# Mutating a nanobody against a HAD-IB family hydrolase

The target is a HAD-IB family hydrolase from Acidimicrobiaceae bacterium: MHKRKVAVFDFDGTITKRDTFLPFLLSYGSGKIIRSAFKTALQRKEGNFRNTLKANALREIFAGYPIERFLNDGMAYAESLHNKFRKGTLDHIAGHKAQGHILVMVTASLASYTRPIGSLLGFDHVIGVELEAEAEFLTGEIKGNNVRGSEKARLLKEWLGEEQAEIWGYGNSRGDREMLAMADHQVWVS

The starting nanobody, numbered sequentially and not by an antibody scheme: EVQLVESGGGLVQPGGSLRLSCAASGFSFSFYIMSWVRQAPGKGLEWVADIRPDGSKKYYVDSVKGRFTISRDNAKKSLYLQMNSLRAEDTAVYYCARLLPLGPYRYYISHRGQGTLVTVSS

Backbone model:
Amino acid sequence: MHKRKVAVFDFDGTITKRDTFLPFLLSYGSGKIIRSAFKTALQRKEGNFRNTLKANALREIFAGYPIERFLNDGMAYAESLHNKFRKGTLDHIAGHKAQGHILVMVTASLASYTRPIGSLLGFDHVIGVELEAEAEFLTGEIKGNNVRGSEKARLLKEWLGEEQAEIWGYGNSRGDREMLAMADHQVWVS
Amino acid sequence: EVQLVESGGGLVQPGGSLRLSCAASGFSFSFYIMSWVRQAPGKGLEWVADIRPDGSKKYYVDSVKGRFTISRDNAKKSLYLQMNSLRAEDTAVYYCARLLPLGPYRYYISHRGQGTLVTVSS
């Protein structure tokens, strides 16, 4: 009878005022980012430079990294971000929550810090970048595909399943274009 | 220093009730998913219940659904477990635990207290 009502939010630049991912990676040392950029330039692949750079950076930092430390790092970073949210976006989140709408975050940032923020803000689901783990250590590899561009839309569609939904979409950049195209109500945050 | 201190355990007859408390300090309590886990004599650790940071969602192992209620008071930095209709198989050391999410439904116990013993016996 009633169609599901779903509000979908990008994170960086939409919920937050600025990018959170690069500052997080830099907190492990700029040398690691520089090495990953160098490695990416040497590997140079047509049409995949950003994905390769991200993948190399994550490998450089997190290959062999203890899972417990990684999760604690994510919680600490999430806590440090609580005063860097856009008030307008928080008002939209609160409005959807008050109406009983399903809240979903879809982000190119790491789930290790975006999922805690989703829990804090009352989100029902967070689709973010996950890292592979083996035993008690990260491998440094992205689990599945990088969550960016059309992959955001694909993962959202997969999560929604076959049932119809009325969708509000909140994004701020070209990387959100495909996802927001799925929405019945688009809000571009600036 | 993260501290979790459980209290409220004891000896109770089957069908009885107990209320467990956990006093938390040394961290931003209202930011974390909190949980009760238990360990029966000679057995491994069993997840019993958890509660989201704002208290909006609560989850229970099937064996305690309808009998146990988890709750939290963020102002007092306290976690509670109301245990009703207690059974002999509920006999265990009960631990307050702080969780880190690994995924949508997977959690890592980052800290737990020393526990409080609950014995359900005639």
């Amino acid at each position: 009878m009633h169609k599901r009502k779903v509000a979908v939010f990008d994170f960086d630049g939409t919920i937050t005022k600025r990018d959170t991912f690069l500052p997080f990676l830099l907190s492990y040392g700029s040398g690691k980012i520089i090495r990953s950029a160098f490695k990416t330039a040497l590997q140079r692949k047509e049409g995949n430079f950003r994905n390769t750079l991200k993948a190399n950076a994550l490998r450089e930092i997190f290959a062999g990294y203890p899972i417990e430390r990684f999760l604690n790092d994510g919680m600490a970073y999430a806590e440090s971000l609580h005063n860097k949210f856009r008030k307008g976006t928080l008002d939209h989140i609160a409005g959807h929550k008050a109406q009983g709408h399903i809240l979903v975050m879809v982000t190119a940032s790491l789930a290790s810090y975006t999922r805690p923020i989703g829990s804090l803000l009352g989100f029902d689901h967070v689709i973010g970048v996950e890292l592979e783990a083996e035993a008690e250590f990260l491998t440094g590899e992205i689990k599945g595909n990088n969550v960016r561009g059309s992959e955001k839309a694909r993962l959202l569609k997969e999560w929604l399943g076959e049932e119809q939904a009325e969708i509000w979409g909140y994004g701020n950049s070209r990387g959100d274009r495909e996802m927001l195209a799925m929405a019945d109500h688009q809000v571009w945050v600036s | 220093e993260v501290q979790l201190v459980e209290s409220g355990g004891g000896l109770v007859q089957p069908g009885g009730s107990l209320r467990l408390s956990c006093a938390a300090s040394g961290f931003s309590f209202s930011f974390y998913i909190m949980s009760w886990v238990r360990q029966a004599p000679g057995k491994g650790l069993e997840w019993v219940a958890d509660i989201r940071p704002d208290g909006s969602k609560k989850y229970y192992v099937d064996s305690v659904k309808g009998r146990f209620t988890i709750s939290r008071d963020n102002a007092k930095k306290s976690l509670y477990l109301q245990m009703n209709s207690l059974r002999a198989e509920d006999t265990a050391v009960y631990y307050c635990a702080r969780l880190l999410p690994l995924g949508p439904y997977r959690y890592y116990i980052s800290h737990r207290g020393q526990g409080t013993l609950v014995t359900v016996s005639s």

Structures and outcomes alike are computed, with effects judged from interface scores and not from experiments.

Trial 1. What happens when Leu100→Gln puts a polar amide into the binder's CDR3? Prediction: the variant binds worse than the starting design. Leu100 rests against the target's Leu71 and Met75. Glutamine keeps the Met75 contact and hydrogen-bonds to the backbone of Leu71, but stops packing against that residue. Elsewhere, binder Tyr108 loses its hold on target Glu68, while binder Tyr105 picks up target His125. The new contacts apparently do not repay the lost ones, suggesting that this greasy patch prefers a nonpolar partner. The starting design remains the parent sequence.

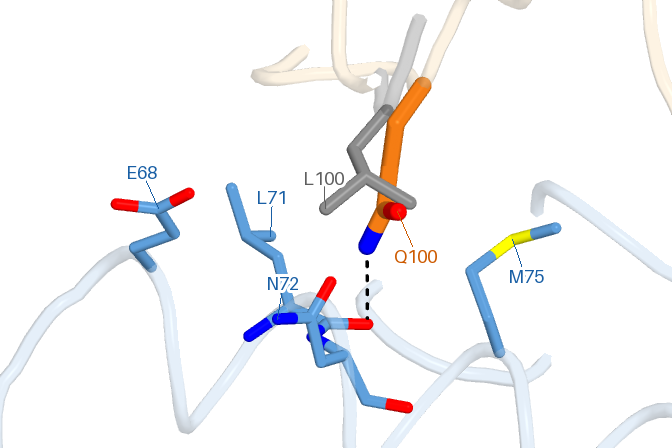
Leu100→Gln, with the old side chain in gray, the new one in orange, and target residues Glu68, Leu71, Asn72 and Met75 in blue. Here and below, any dashes link polar atoms that lie close in one sampled model; the text counts only contacts that most of the models share.

Trial 2. How does the design respond to Pro101→Phe, one step further along CDR3? Prediction: the effect is positive. Proline touches only Arg115 of the target, whereas phenylalanine lies across Arg115, Pro116 and Ser119. A broad aromatic ring can cover more of this helix than the compact proline ring, and the extra buried surface probably accounts for the predicted gain. Phe101 becomes part of the parent sequence.

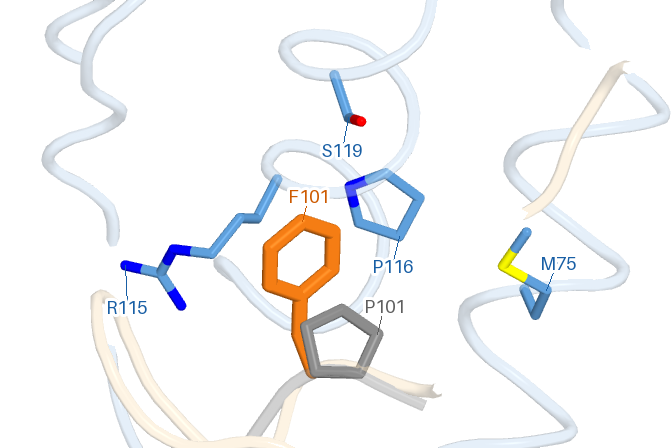
Pro101→Phe beside target residues Met75, Arg115, Pro116 and Ser119.

Trial 3. What comes of changing two neighboring CDR1 aromatics with Phe31→Leu and Tyr32→Phe? Prediction: a large loss. In the parent sequence, Phe31 nestles among the target's Met75, Ala78, Glu79 and Leu120, and Tyr32 also leans on Met75. The variant cannot be placed reliably on the target, so its contacts are unknown. Both replacements are hydrophobic, which suggests that the ring at 31 or the hydroxyl at 32 matters, but the trial cannot separate them. Neither mutation is kept.

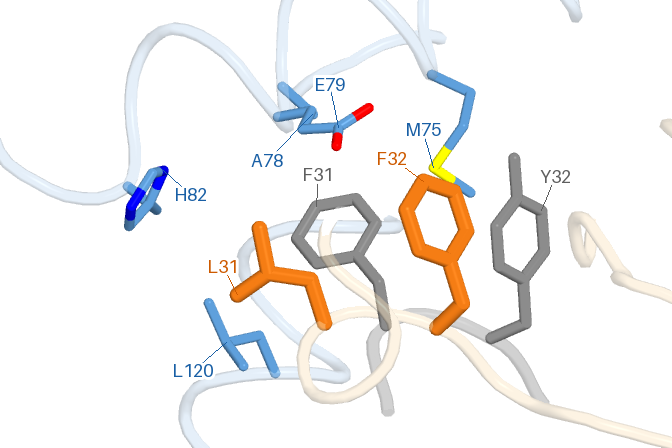
Phe31→Leu and Tyr32→Phe with target residues Met75, Ala78, Glu79, His82 and Leu120.

Trial 4. What does Pro104→Ser do in the middle of CDR3? Prediction: the design binds far worse than the parent sequence. Pro104 sits against the target's Arg115, and with serine no dependable arrangement of the complex emerges. Proline both offers a nonpolar surface and restricts the backbone, so serine may remove a contact and loosen the loop at once. Proline stays.

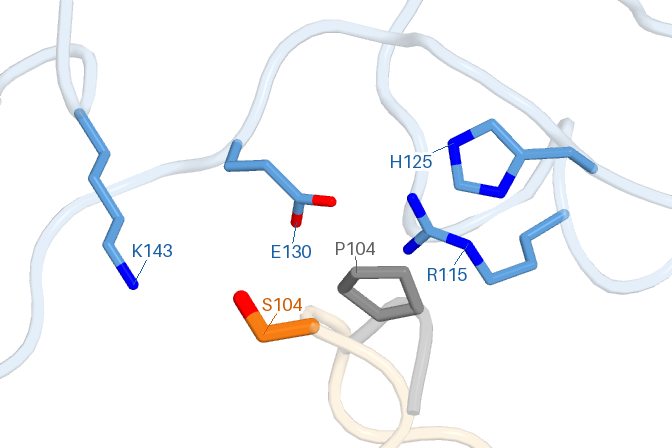
Pro104→Ser, laid onto the parent's pose, near target Arg115, His125, Glu130 and Lys143.

Trial 5. Ser28→Thr adds a methyl group in CDR1; what is its effect? Prediction: strongly negative. Ser28 forms a hydrogen bond with the target's Glu79. Threonine has a hydroxyl that could in principle do the same, yet the variant's position on the target is uncertain. Its branched side chain might crowd the site or turn the hydroxyl away, though there are no contacts to confirm this. The parent sequence is unchanged.

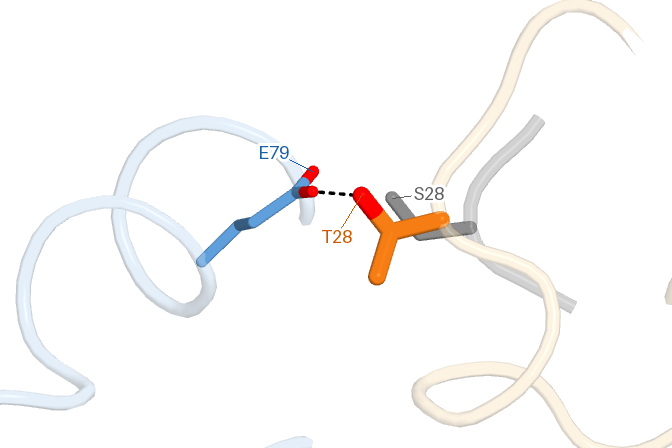
Ser28→Thr next to Glu79 of the target.

Trial 6. And if the same position takes a charge, through Ser28→Asp? Prediction: the variant is far inferior by the score. The parent's hydrogen bond to target Glu79 gives way to a complex with no settled geometry. Aspartate is larger than serine and normally cannot donate a side-chain hydrogen bond to a carboxylate. Repulsion may add to the trouble, although neutral threonine shows that a charge is not needed to upset this position. Ser28 is retained.

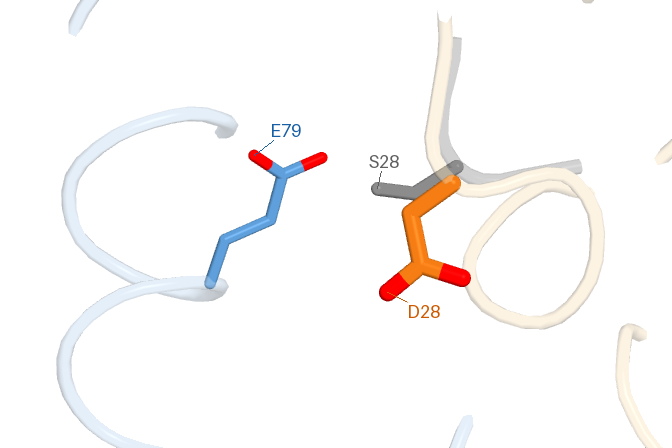
Ser28→Asp shown with target Glu79.

Trial 7. How does Ser28→Asp fare when paired with Pro104→Gln in CDR3? Prediction: a large loss relative to the parent sequence. The pair replaces both the hydroxyl that bonds to target Glu79 and the ring that meets target Arg115, and no trustworthy binding mode is found. Because Ser28→Asp alone already causes a large predicted loss, the result says little about glutamine at 104. Both mutations are dropped.

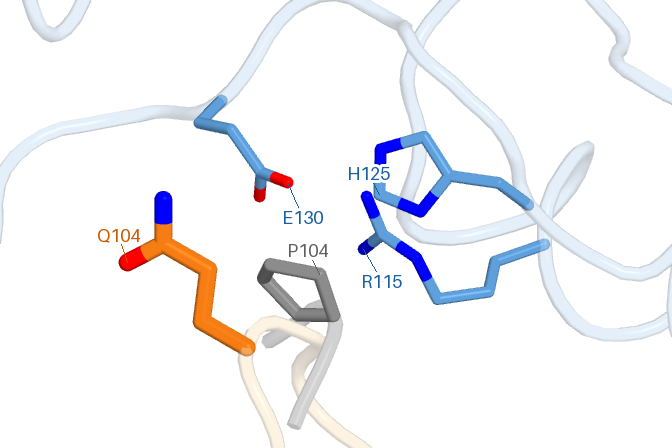
Pro104→Gln, superimposed on the parent's pose, with target Arg115, His125 and Glu130.

Trial 8. What if position 104 receives a nonpolar side chain, with Pro104→Leu? Prediction: the design binds much worse. Leucine could in principle supply hydrocarbon surface to the target's Arg115, as proline does, but the variant has no clear placement. With both a small polar residue and a larger greasy one disfavored, the likely missing ingredient is proline's particular shape and its constraint on the loop. The parent sequence keeps Pro104.

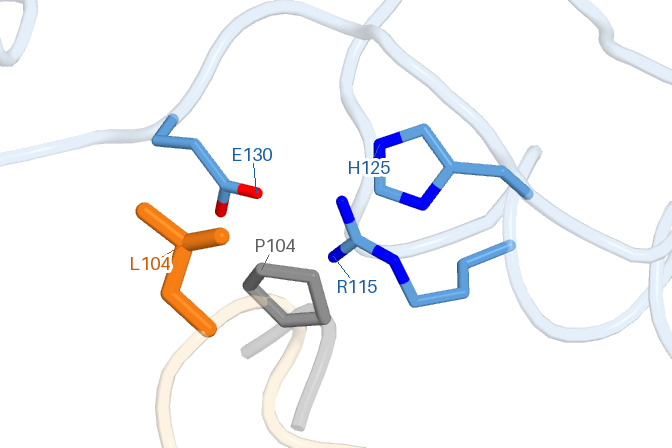
Pro104→Leu, overlaid on the parent's pose, beside target Arg115, His125 and Glu130.

Trial 9. What follows from Ser30→Lys in CDR1? Prediction: the effect is strongly negative. Ser30 only grazes the target's Leu120, yet with lysine the binder's orientation on the target becomes uncertain. So faint a contact does not explain so large a change. A long, charged side chain may be awkward near Leu120 or may disturb the binder's adjacent Phe31, but both ideas are conjecture. The mutation is discarded.

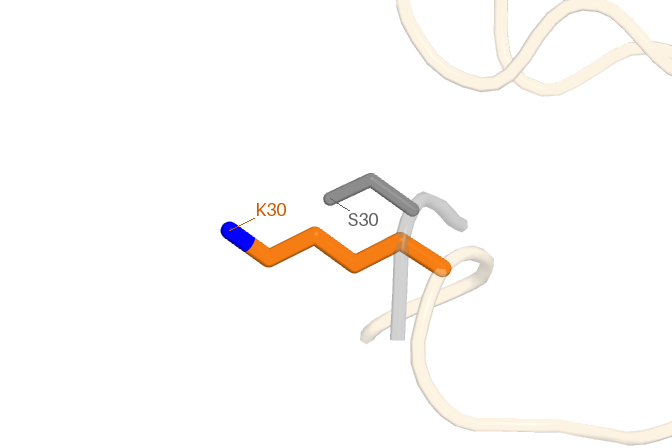
Ser30→Lys, with no target residue close enough to be drawn.

Trial 10. How do Phe31→Gly in CDR1 and Pro53→Val in CDR2 act together? Prediction: the pair is far inferior to the parent sequence by the score. Glycine removes the whole side chain that meets target Met75, Ala78, Glu79 and Leu120, while valine replaces a rigid ring lying against target Ser119. The resulting complex is too uncertain to read. Lost packing and altered loop shape are both plausible causes, and neither mutation can be singled out. Neither is carried forward.

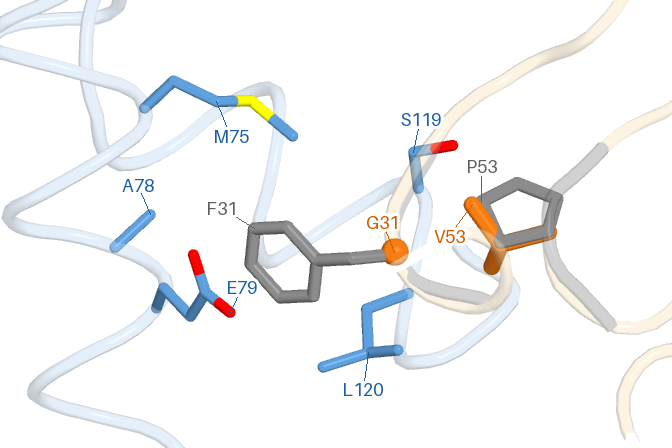
Phe31→Gly and Pro53→Val, laid onto the parent's pose, with target Met75, Ala78, Glu79, Ser119 and Leu120.

Trial 11. What is the effect of Ser28→Glu, which extends an acid further from CDR1? Prediction: a large loss. Serine's hydroxyl is no longer there to bond with target Glu79, and no reliable fit takes the place of the old one. Threonine, aspartate and glutamate are all bulkier than serine, so a preference for a small, well-aimed hydrogen-bond donor would account for all three results. Ser28 stays.

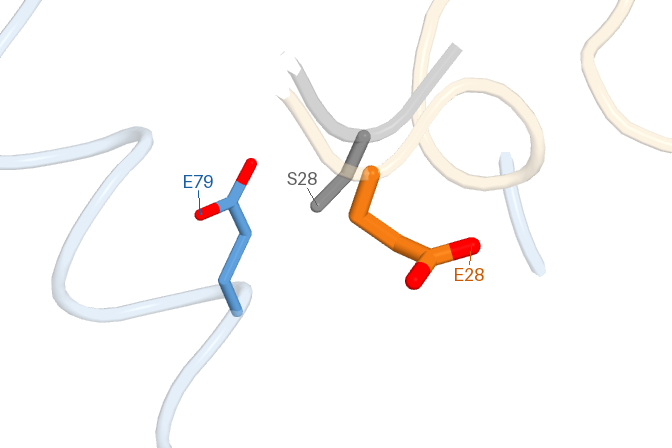
Ser28→Glu alongside the target's Glu79.

Trial 12. What happens when Arg106→Ser takes a positive charge out of CDR3? Prediction: the design binds better than the parent sequence. Neither arginine nor serine makes a lasting contact with the target, so the contacts do not explain the result. The effect may be indirect, through loop conformation or through less positive charge on a loop that approaches the target's Arg115. Ser106 joins Phe101 in the parent sequence.

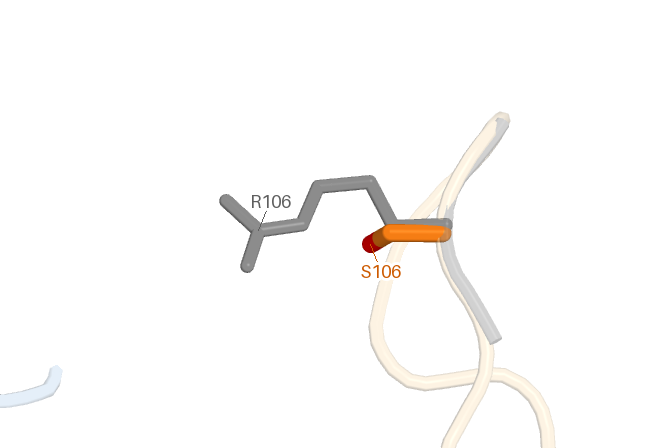
Arg106→Ser, with no target residue near enough to appear.

Trial 13. How does the binder respond to Phe101→Gly in CDR3? Prediction: the effect is negative, and large. The ring that covers target Arg115, Pro116 and Ser119 disappears, and the binder can no longer be positioned with confidence. Glycine offers no side chain for packing and also makes the backbone more flexible. Together with trial 2, this suggests that broad coverage of the helix matters here. Phe101 is kept.

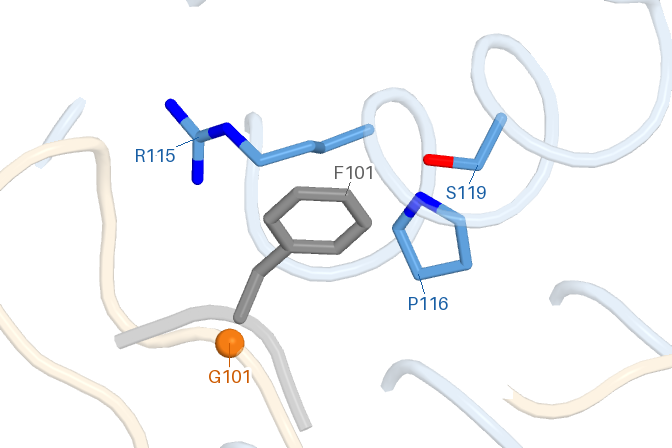
Phe101→Gly with target residues Arg115, Pro116 and Ser119.

Trial 14. With Ser106 now in the loop, what does Pro104→Ser do? Prediction: again, the variant binds far worse. Pro104 still rests on target Arg115 in the parent sequence, and serine again leaves the complex without a well-defined arrangement. The preference for proline thus holds with either arginine or serine at binder position 106, and the mutation is set aside.

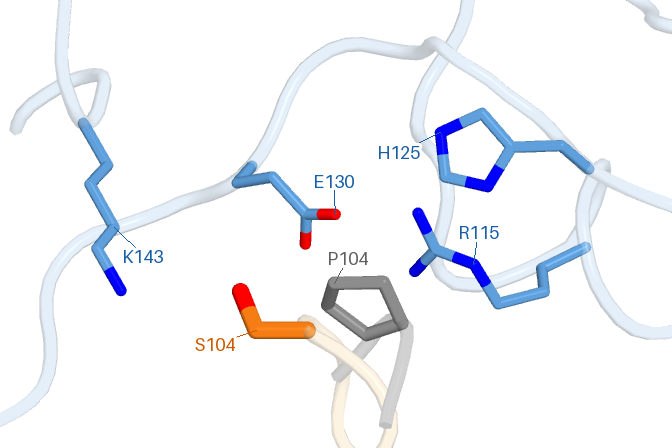
Pro104→Ser, placed on the parent's pose, among target Arg115, His125, Glu130 and Lys143.

Trial 15. What results from combining Phe101→Met and Tyr108→Arg in CDR3? Prediction: a large loss. Methionine reaches target Arg115 but gives up Pro116 and Ser119. Arginine forms a salt bridge with target Glu68, replacing tyrosine's hydrogen bond to that residue and its packing against Glu68 and Leu71. Binder Leu102 gains a contact with Leu71. The surrendered packing may outweigh the new charge pair, although the two mutations cannot be judged separately. The parent sequence stands.

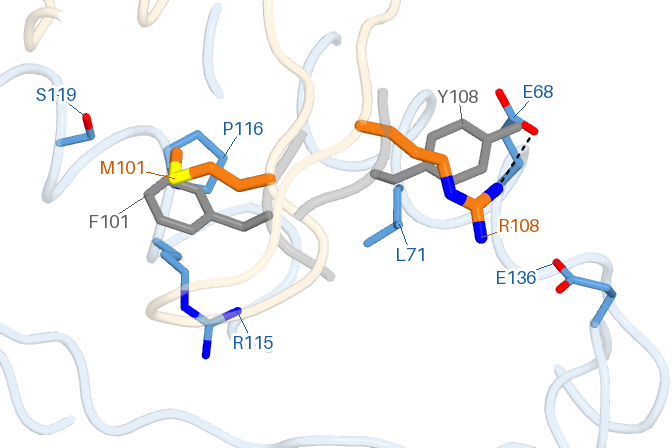
Phe101→Met and Tyr108→Arg with target Glu68, Leu71, Arg115, Pro116, Ser119 and Glu136.

Trial 16. How does Arg52→His in CDR2 fare together with Tyr108→Leu in CDR3? Prediction: the pair is superior by the score. Arg52 merely brushes target Ser119, whereas the shorter histidine hydrogen-bonds to it. Leu108 still lies against target Glu68 but lacks tyrosine's hydrogen bond and its Leu71 contact. Meanwhile, binder Lys57 settles against target Gly122, and binder Leu100 leaves target Met75. A closer CDR2 fit may offset the thinner CDR3 contacts, but the credit cannot be divided. Both mutations enter the parent sequence.

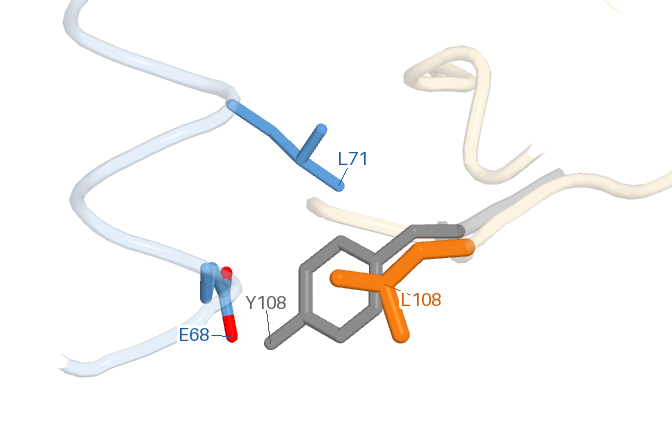
Tyr108→Leu beside the target's Glu68 and Leu71.

Trial 17. What do Ser28→Tyr in CDR1 and Pro53→Val in CDR2 bring? Prediction: the variant binds much worse. In the parent sequence, Ser28 bonds to target Glu79, and Pro53 now touches both Ser119 and Leu120 of the target. The variant yields no credible docked arrangement. A bulky tyrosine fits the pattern of larger residues faring poorly at 28, but valine could contribute as well. Neither mutation is adopted.

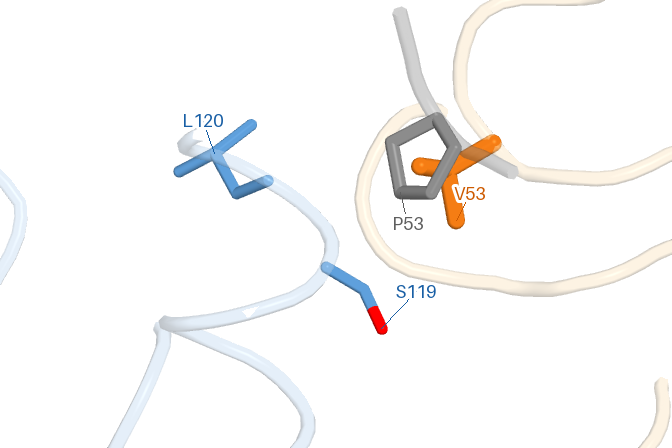
Pro53→Val near target Ser119 and Leu120.

The best design overall comes from trial 16 and carries Arg52→His, Pro101→Phe, Arg106→Ser and Tyr108→Leu. It is predicted to bind far better than the starting design, and its interface is modelled with confidence.

Its sequence is: EVQLVESGGGLVQPGGSLRLSCAASGFSFSFYIMSWVRQAPGKGLEWVADIHPDGSKKYYVDSVKGRFTISRDNAKKSLYLQMNSLRAEDTAVYYCARLLFLGPYSYLISHRGQGTLVTVSS

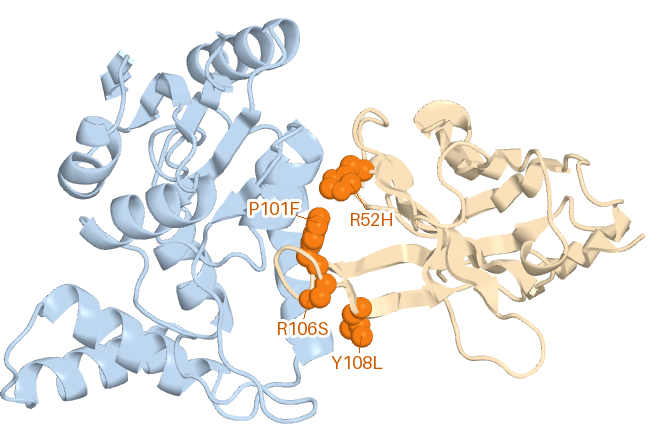
The whole final complex, with the target in pale blue, the binder in pale orange and the side chains that differ from the start as orange spheres.

On this target, the predictions favor aromatic and nonpolar side chains spread across the exposed helices. The clearest case is binder Phe101, whose ring covers target Arg115, Pro116 and Ser119. Binder Leu100 and Leu102 meet target Leu71, and leucine is preferred to glutamine at 100. In the final CDR1, Phe31 lies against target Glu79, His82 and Leu120, and Tyr32 against Met75, although the case for keeping these two rests on paired mutations. Binder position 104 favors proline, which touches target Arg115 and His125 and probably steadies the loop.

Around this packing, the predictions favor well-placed polar groups. The binder's small Ser28 hydrogen-bonds to target Glu79, His52 to target Ser119, and Tyr105 to target His125. In CDR2, Pro53 rests on target Ser119 and Leu120, while Asp54 and Lys57 form salt bridges with target Lys97 and Asp124 respectively, pairings that no trial tests. His52 and Leu108 are favored as a pair, and serine is favored over arginine at 106 despite having no steady partner.

The predictions argue against larger or acidic residues at binder position 28, lysine at 30, giving up the aromatic ring at 101, and replacing the proline at 104. They also caution against trading broad packing for a new hydrogen bond or salt bridge near the target's Glu68 and Leu71.